How can a small helical protein recognize a surface where charges of both signs crowd around exposed aromatic rings and open stretches of backbone? A site on a bacterial DUF5675 domain-containing protein poses this problem to a 63-residue minibinder. All structures here are computed, and every verdict on binding comes from those models rather than from measurement.

Target: MVKKSSNSNVIIRLVRKWQTNNSTIGEFTIDGSDIKGYMLEEKGPDTTLSGIERRIPIGTYNLVWHYGSKFKGVLKVYNNQVSQDRAILIHAGNTALQTEGCILPGSIRDKDFVGDSRKKLKEIINYVKEKGIEGAKLIITENYE

Starting binder: NMEEKLEAAKKALEKMSFEEIDELNDAFFEYFERPGPDLDNELPDEIWELVAEEKLKRLRERR

Predicted complex (target, then binder):
Amino acid sequence: MVKKSSNSNVIIRLVRKWQTNNSTIGEFTIDGSDIKGYMLEEKGPDTTLSGIERRIPIGTYNLVWHYGSKFKGVLKVYNNQVSQDRAILIHAGNTALQTEGCILPGSIRDKDFVGDSRKKLKEIINYVKEKGIEGAKLIITENYE
Amino acid sequence: NMEEKLEAAKKALEKMSFEEIDELNDAFFEYFERPGPDLDNELPDEIWELVAEEKLKRLRERR
């Protein structure tokens, strides 16, 4: 008997809502759970290119575990347009300078800042571990204020 | 114990300049970015959260 992953794959929904010349911050939720918060990204405009220090395009992304020389046991984000080689991770940090092109979760938001980032990251990671990463998605949309 | 260490850290942070707080926040970020396995110890995580909280407090006061 083949075990199905789950009847509901993990879906993280990020809605970009606030942007400045320094960063982009959105609200995220995880379908089927009470988990929610904020994610800080690089400033716009969107790009698929590595090394530009700009946010990734809106769209749907796959999630895989990343165990690199830096950041171990975090989520890596990719799709057909944004290669895994770009190494877009969801990892802890508070500021745009700390993002290095990646995505920083938190439970507190301020101008160009997210707080409680380690705790929120652990909450997300533990949920994905519990439910399984197979078929997991990050869906990025925008609705700026 | 953990509670005592966190209280000592909080008092130390209150005496530091904003520049020192900012540098310490970056140092913790770099620590958690470091090569090698993560520690099975929550103290560094909790201290980084205190540093980030103090930084945010100072940023709000400067506005």

The binder's second helix lies against target Phe71 and Gln98, while its third runs past Arg118 toward Phe113 and Asp110. This is the initial working design. Mutations always refer to the binder.

Glu33→Arg, in the second helix, leaves computed binding about level. Glutamate forms a salt bridge with target Lys70 but sits near Glu100. Arginine reverses the arrangement, pairing with Glu100 and facing Lys70, while still touching Phe71. One attraction and one repulsion apparently replace another such pair, and Glu33 stays for now.

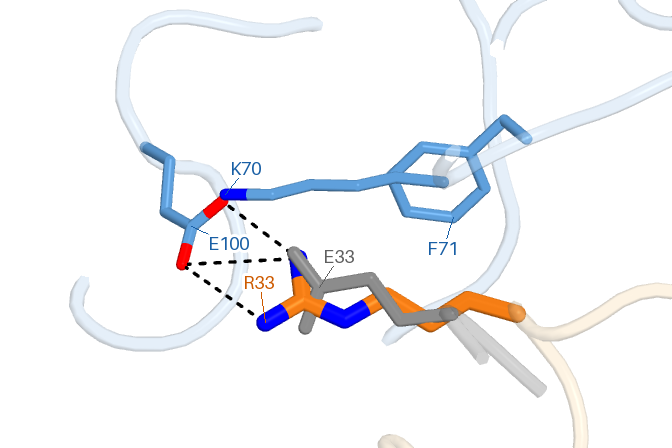
Glu33→Arg beside target Lys70, Phe71 and Glu100, with the old side chain gray, the new one orange and target residues blue. The close-ups each come from a single predicted structure, whose polar contacts are dashed; some don't hold up in repeat predictions, and the text doesn't count them.

With Glu49→Leu, in the third helix, computed binding goes down sharply. Glutamate hydrogen-bonds to the target backbone at Asp116, Arg118 and Lys119, which a hydrocarbon side chain cannot do. The mutant has no reliable docked position, suggesting that these bonds anchor the complex.

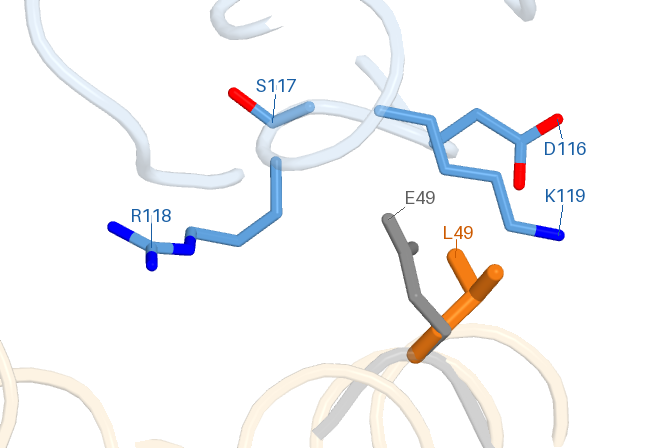
Glu49→Leu, overlaid on the earlier pose, with target Asp116, Ser117, Arg118 and Lys119.

Pro35→Gln, in the loop between these helices, scores about the same as the working design. Proline only grazes target Ser69 and Lys72, and glutamine finds no lasting partner. The loop trades contacts, with the backbone of binder Gly36 bonding to Arg118 instead of Lys72. The mutation is not kept.

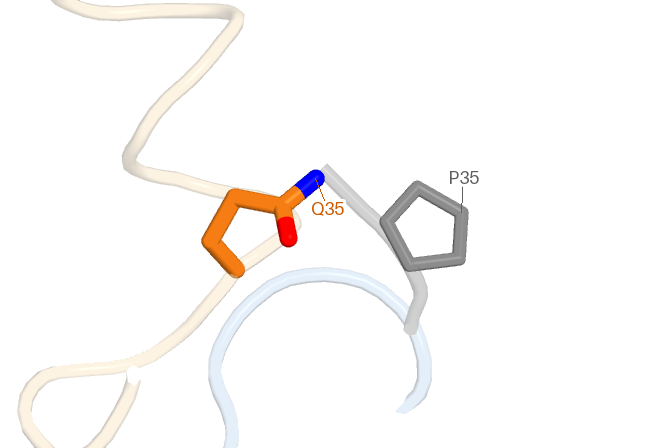
Pro35→Gln, with the old binder overlaid on the new pose and no target residue near enough to draw.

Phe32→Thr + Leu56→Tyr is strongly disfavored by the calculation. In the working design, Phe32 in the second helix rests on target Arg118, and Leu56 in the third lies against Asp110 and Phe113. Threonine offers less surface and tyrosine needs more room, but with no dependable model of the complex, their effects cannot be separated.

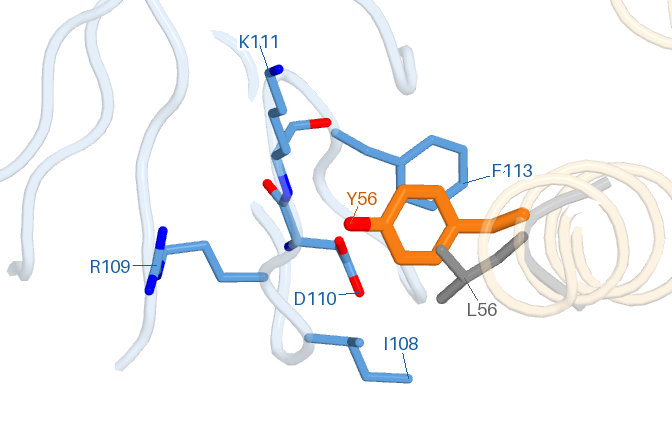
Leu56→Tyr, overlaid on the earlier pose, near target Ile108, Asp110 and Phe113.

Glu49→Asp is predicted to bind more tightly. The shorter side chain hydrogen-bonds to the target backbone at Ser117, Arg118 and Lys119, and also packs against Arg118. Binder Trp48 gains a hydrogen bond to Asn94, and binder Glu53 no longer sits near the like charge of Asp116. Aspartate seems to seat the helix better while keeping the carboxylate that leucine lacks. This mutant becomes the working design.

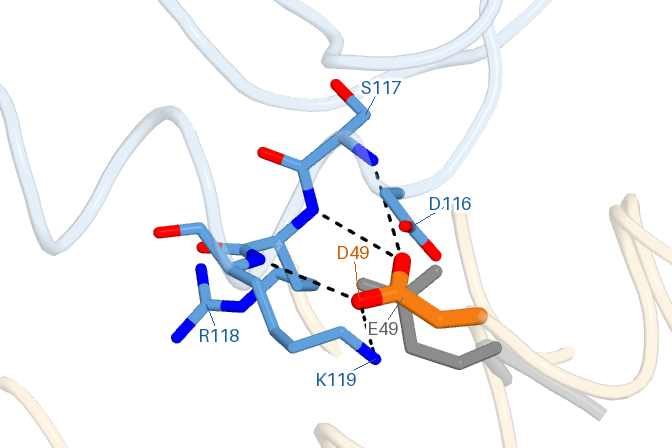
Glu49→Asp with target Asp116, Ser117, Arg118 and Lys119.

Leu56→Lys scores far below the new working design. Although lysine might in principle pair with target Asp110, the model finds no convincing placement for the binder. Leucine's nonpolar contact with Phe113 is probably worth more than that possible salt bridge.

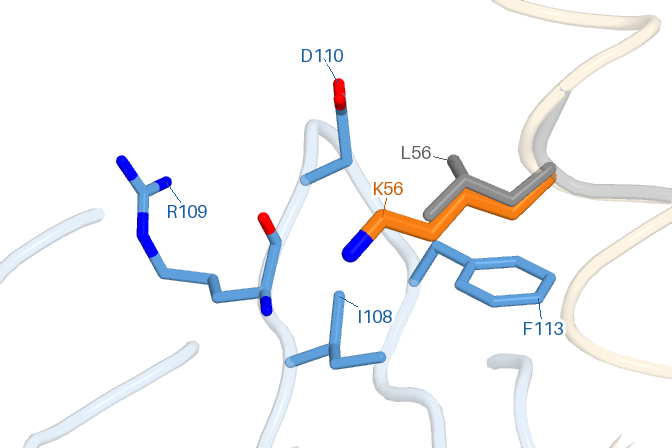
Leu56→Lys, overlaid on the earlier pose, with target Ile108, Arg109, Asp110 and Phe113.

For Glu46→Pro, in the third helix, predicted binding is much weaker. Glu46 has no steady partner on the target in the working design, so lost contacts do not explain why docking becomes uncertain. Proline may disturb the backbone between binder Asp45 and Asp49, both of which engage Arg118.

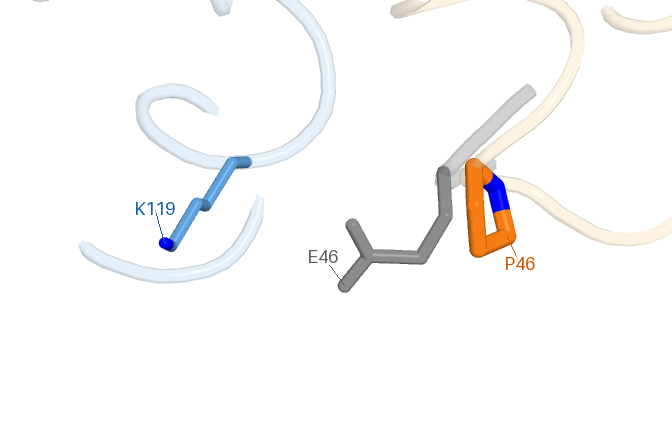
Glu46→Pro near target Lys119.

The calculation heavily disfavors Ala52→Met, farther along that helix. Alanine just brushes target Asn94 and Phe113, and the mutant yields no trustworthy complex. What looks like spare room may be too tight for methionine.

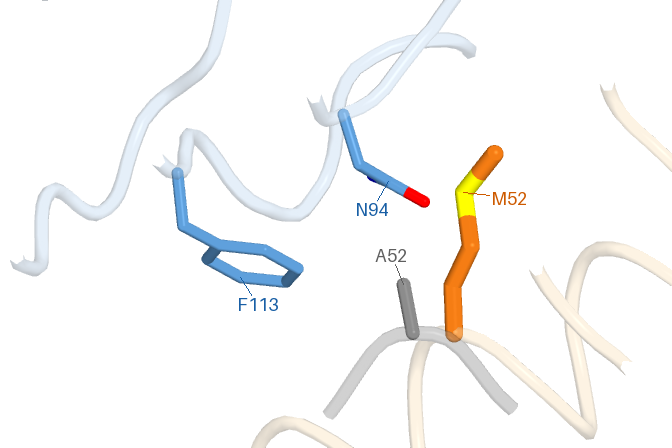
Ala52→Met with target Asn94 and Phe113.

Leu56→Glu also sends computed binding steeply down and leaves the pose unresolved. It would put a carboxylate beside target Asp110. Since lysine fares badly too, the simpler inference is that a charge of either sign is a poor substitute for leucine against Phe113.

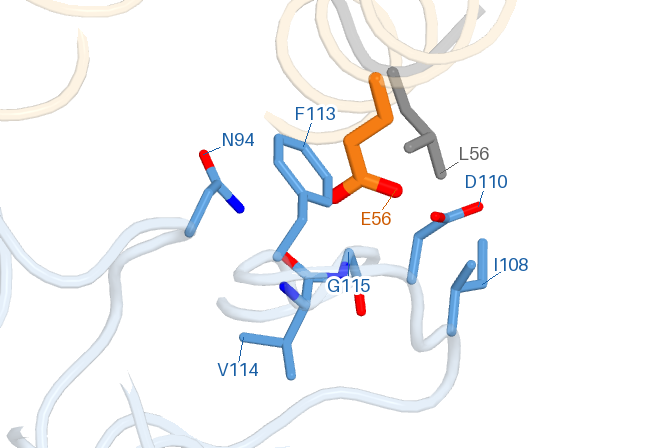
Leu56→Glu, overlaid on the earlier pose, among target Asn94, Ile108, Asp110 and Phe113.

Glu33→Met is predicted to bind far more weakly. Methionine packs against target Phe71 and His91 and removes the repulsion with Glu100, but gives up the salt bridge to Lys70. Given that arginine is tolerated, the position appears to need a charged group that can pair with one of these neighbors.

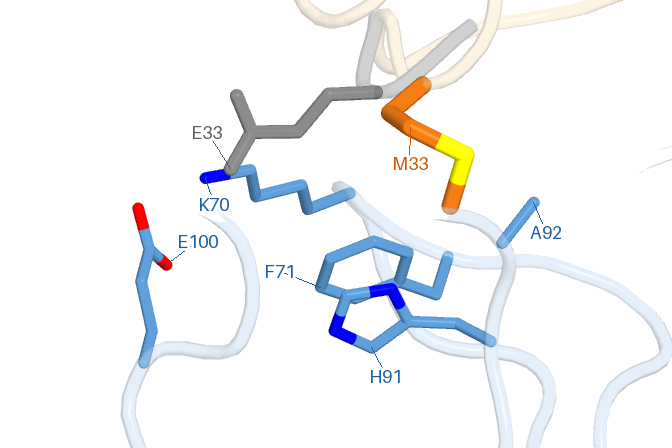
Glu33→Met with target Lys70, Phe71, His91 and Glu100.

Computed binding goes up with Glu33→Arg + Arg34→Glu. Arg33 forms a salt bridge with target Glu100, lies along Lys70 and Phe71, and makes a backbone-to-backbone hydrogen bond with Phe71. In the loop, Arg34 only skims Ser69, whereas Glu34 skims Lys70 and may offset the repulsion between that lysine and Arg33. Arg33 alone is neutral in the starting design and Glu34 is not tested alone, so the credit belongs to the pair. Both enter the working design.

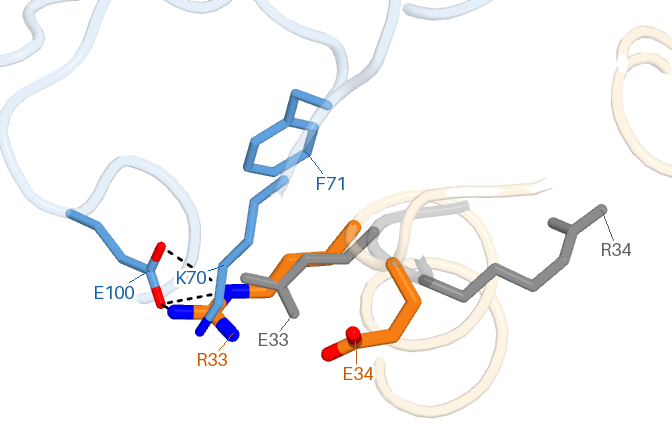
Glu33→Arg + Arg34→Glu with target Lys70, Phe71 and Glu100.

Pro37→Ala, in the same loop, is favored by the calculation. Proline has no persistent target contact, and alanine scarcely reaches Lys72. However, the backbone of binder Pro35 gains a hydrogen bond to Lys72, while binder Glu42 loses a salt bridge to Lys122. Removing the ring may let the loop settle against the target. Ala37 is carried forward.

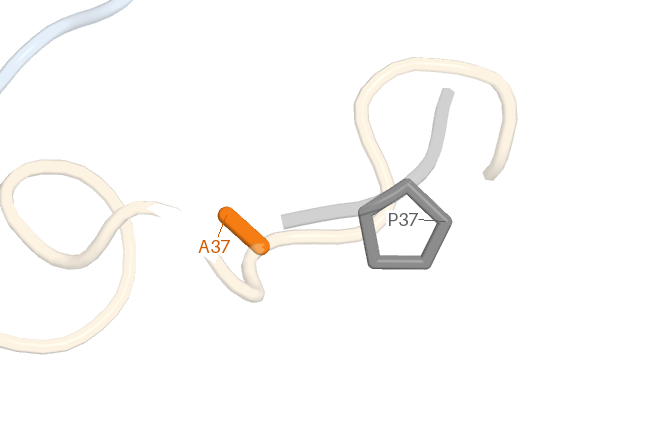
Pro37→Ala, with the old binder overlaid on the new pose and no target residue within drawing range.

Trp48→Phe, in the third helix, scores far below the working design. Tryptophan covers target Ala92, Gly93 and Arg118 and can hydrogen-bond to Asn94. Phenylalanine touches Asn94 and Arg118 but loses Ala92 and Gly93, and its ring has no donor. The bond from binder Pro35 to Lys72 also disappears. Both the breadth and the NH of the indole probably matter.

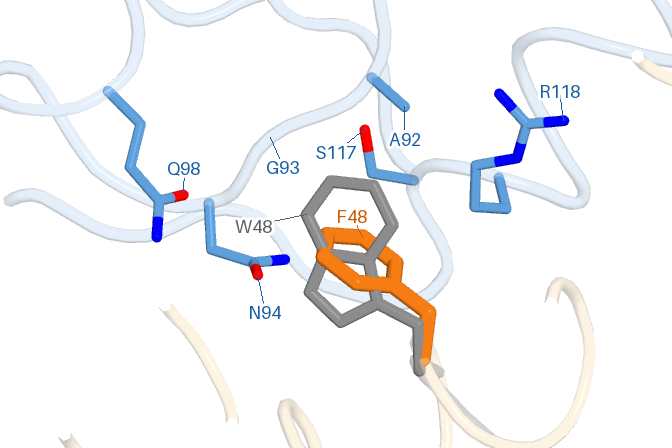
Trp48→Phe with target Ala92, Gly93, Asn94 and Arg118.

With Phe32→Trp + Ala37→Gln, the design is predicted to bind much more weakly. Tryptophan rests on target Arg118 as phenylalanine does, gaining no new partner. Glutamine loses alanine's faint contact with Lys72, and the Pro35 backbone bond again goes. Either larger side chain could be displacing the loop.

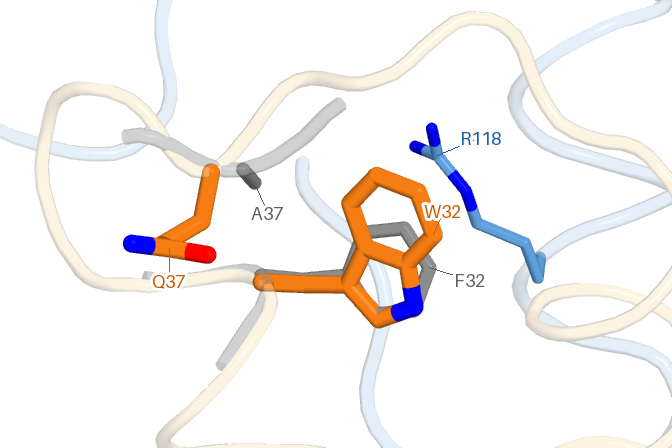
Phe32→Trp + Ala37→Gln with target Arg118.

Computed binding goes far down for Glu34→Asp + Lys55→Glu. In the working design, Glu34 lies at the fringe near target Ser69, while Lys55 in the third helix packs on Phe113. A carboxylate would suit that aromatic ring less well than lysine does, but the mutant cannot be docked with confidence, and either mutation could be responsible.

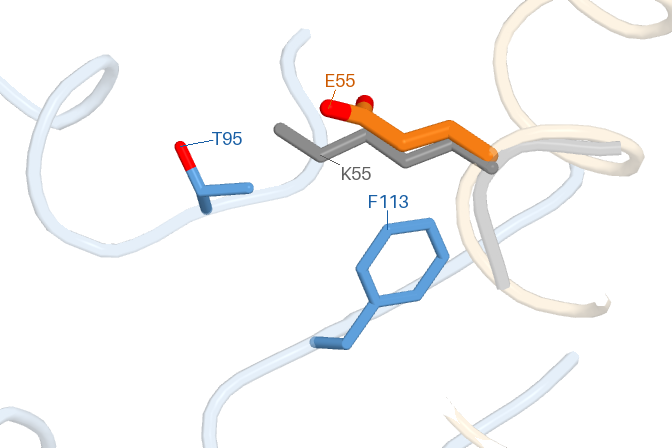
Lys55→Glu, overlaid on the earlier pose, with target Thr95 and Phe113.

Arg33→Tyr is strongly disfavored in the calculation. Tyrosine packs on target Lys70, Phe71 and His91 and hydrogen-bonds to the Ala92 backbone. Yet the Glu100 salt bridge and the backbone bond to Phe71 are lost, as are binder Pro35's contacts with Ser69 and Lys72. As with methionine, extra packing seems unable to replace an ion pair.

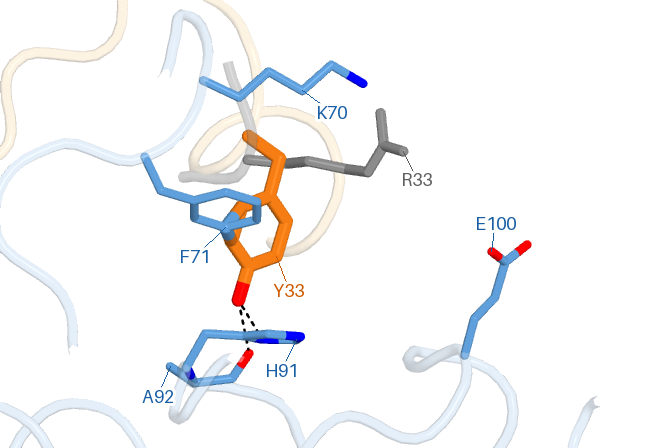
Arg33→Tyr with target Lys70, Phe71, His91, Ala92 and Glu100.

The best design carries Glu33→Arg + Arg34→Glu + Pro37→Ala + Glu49→Asp. It scores far above the start in predicted binding, with a confidently modelled interface.

Final binder: NMEEKLEAAKKALEKMSFEEIDELNDAFFEYFREPGADLDNELPDEIWDLVAEEKLKRLRERR

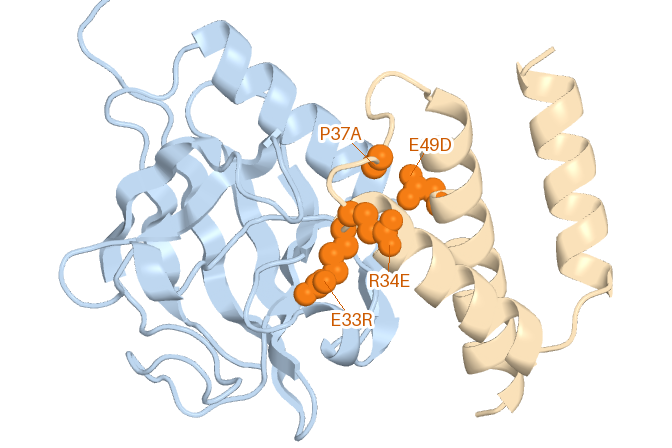
The final complex, with the target pale blue, the binder pale orange and side chains that differ from the start as orange spheres.

For this target, the predictions favor a carboxylate at binder position 49, preferably aspartate, facing the backbone from Ser117 to Lys119, with tryptophan at 48 over Ala92 and Gly93. Position 33 calls for a charge, best supplied by arginine toward Glu100 alongside Glu34. Leucine at 56 suits Phe113, and alanine suits both the close approach at 52 and the loop at 37.

The model also retains binder contacts not tested individually: Asn25 and Asp26 with Gln98, Phe29 with Phe71, Phe32 with Arg118, Asp45 with Arg118 and Lys122, Lys55 with Phe113, and Arg60 and Arg63 with Asp110. The predictions argue against uncharged replacements at 33 or 49, a smaller ring at 48, bulk at 52, charge at 56 and proline at 46.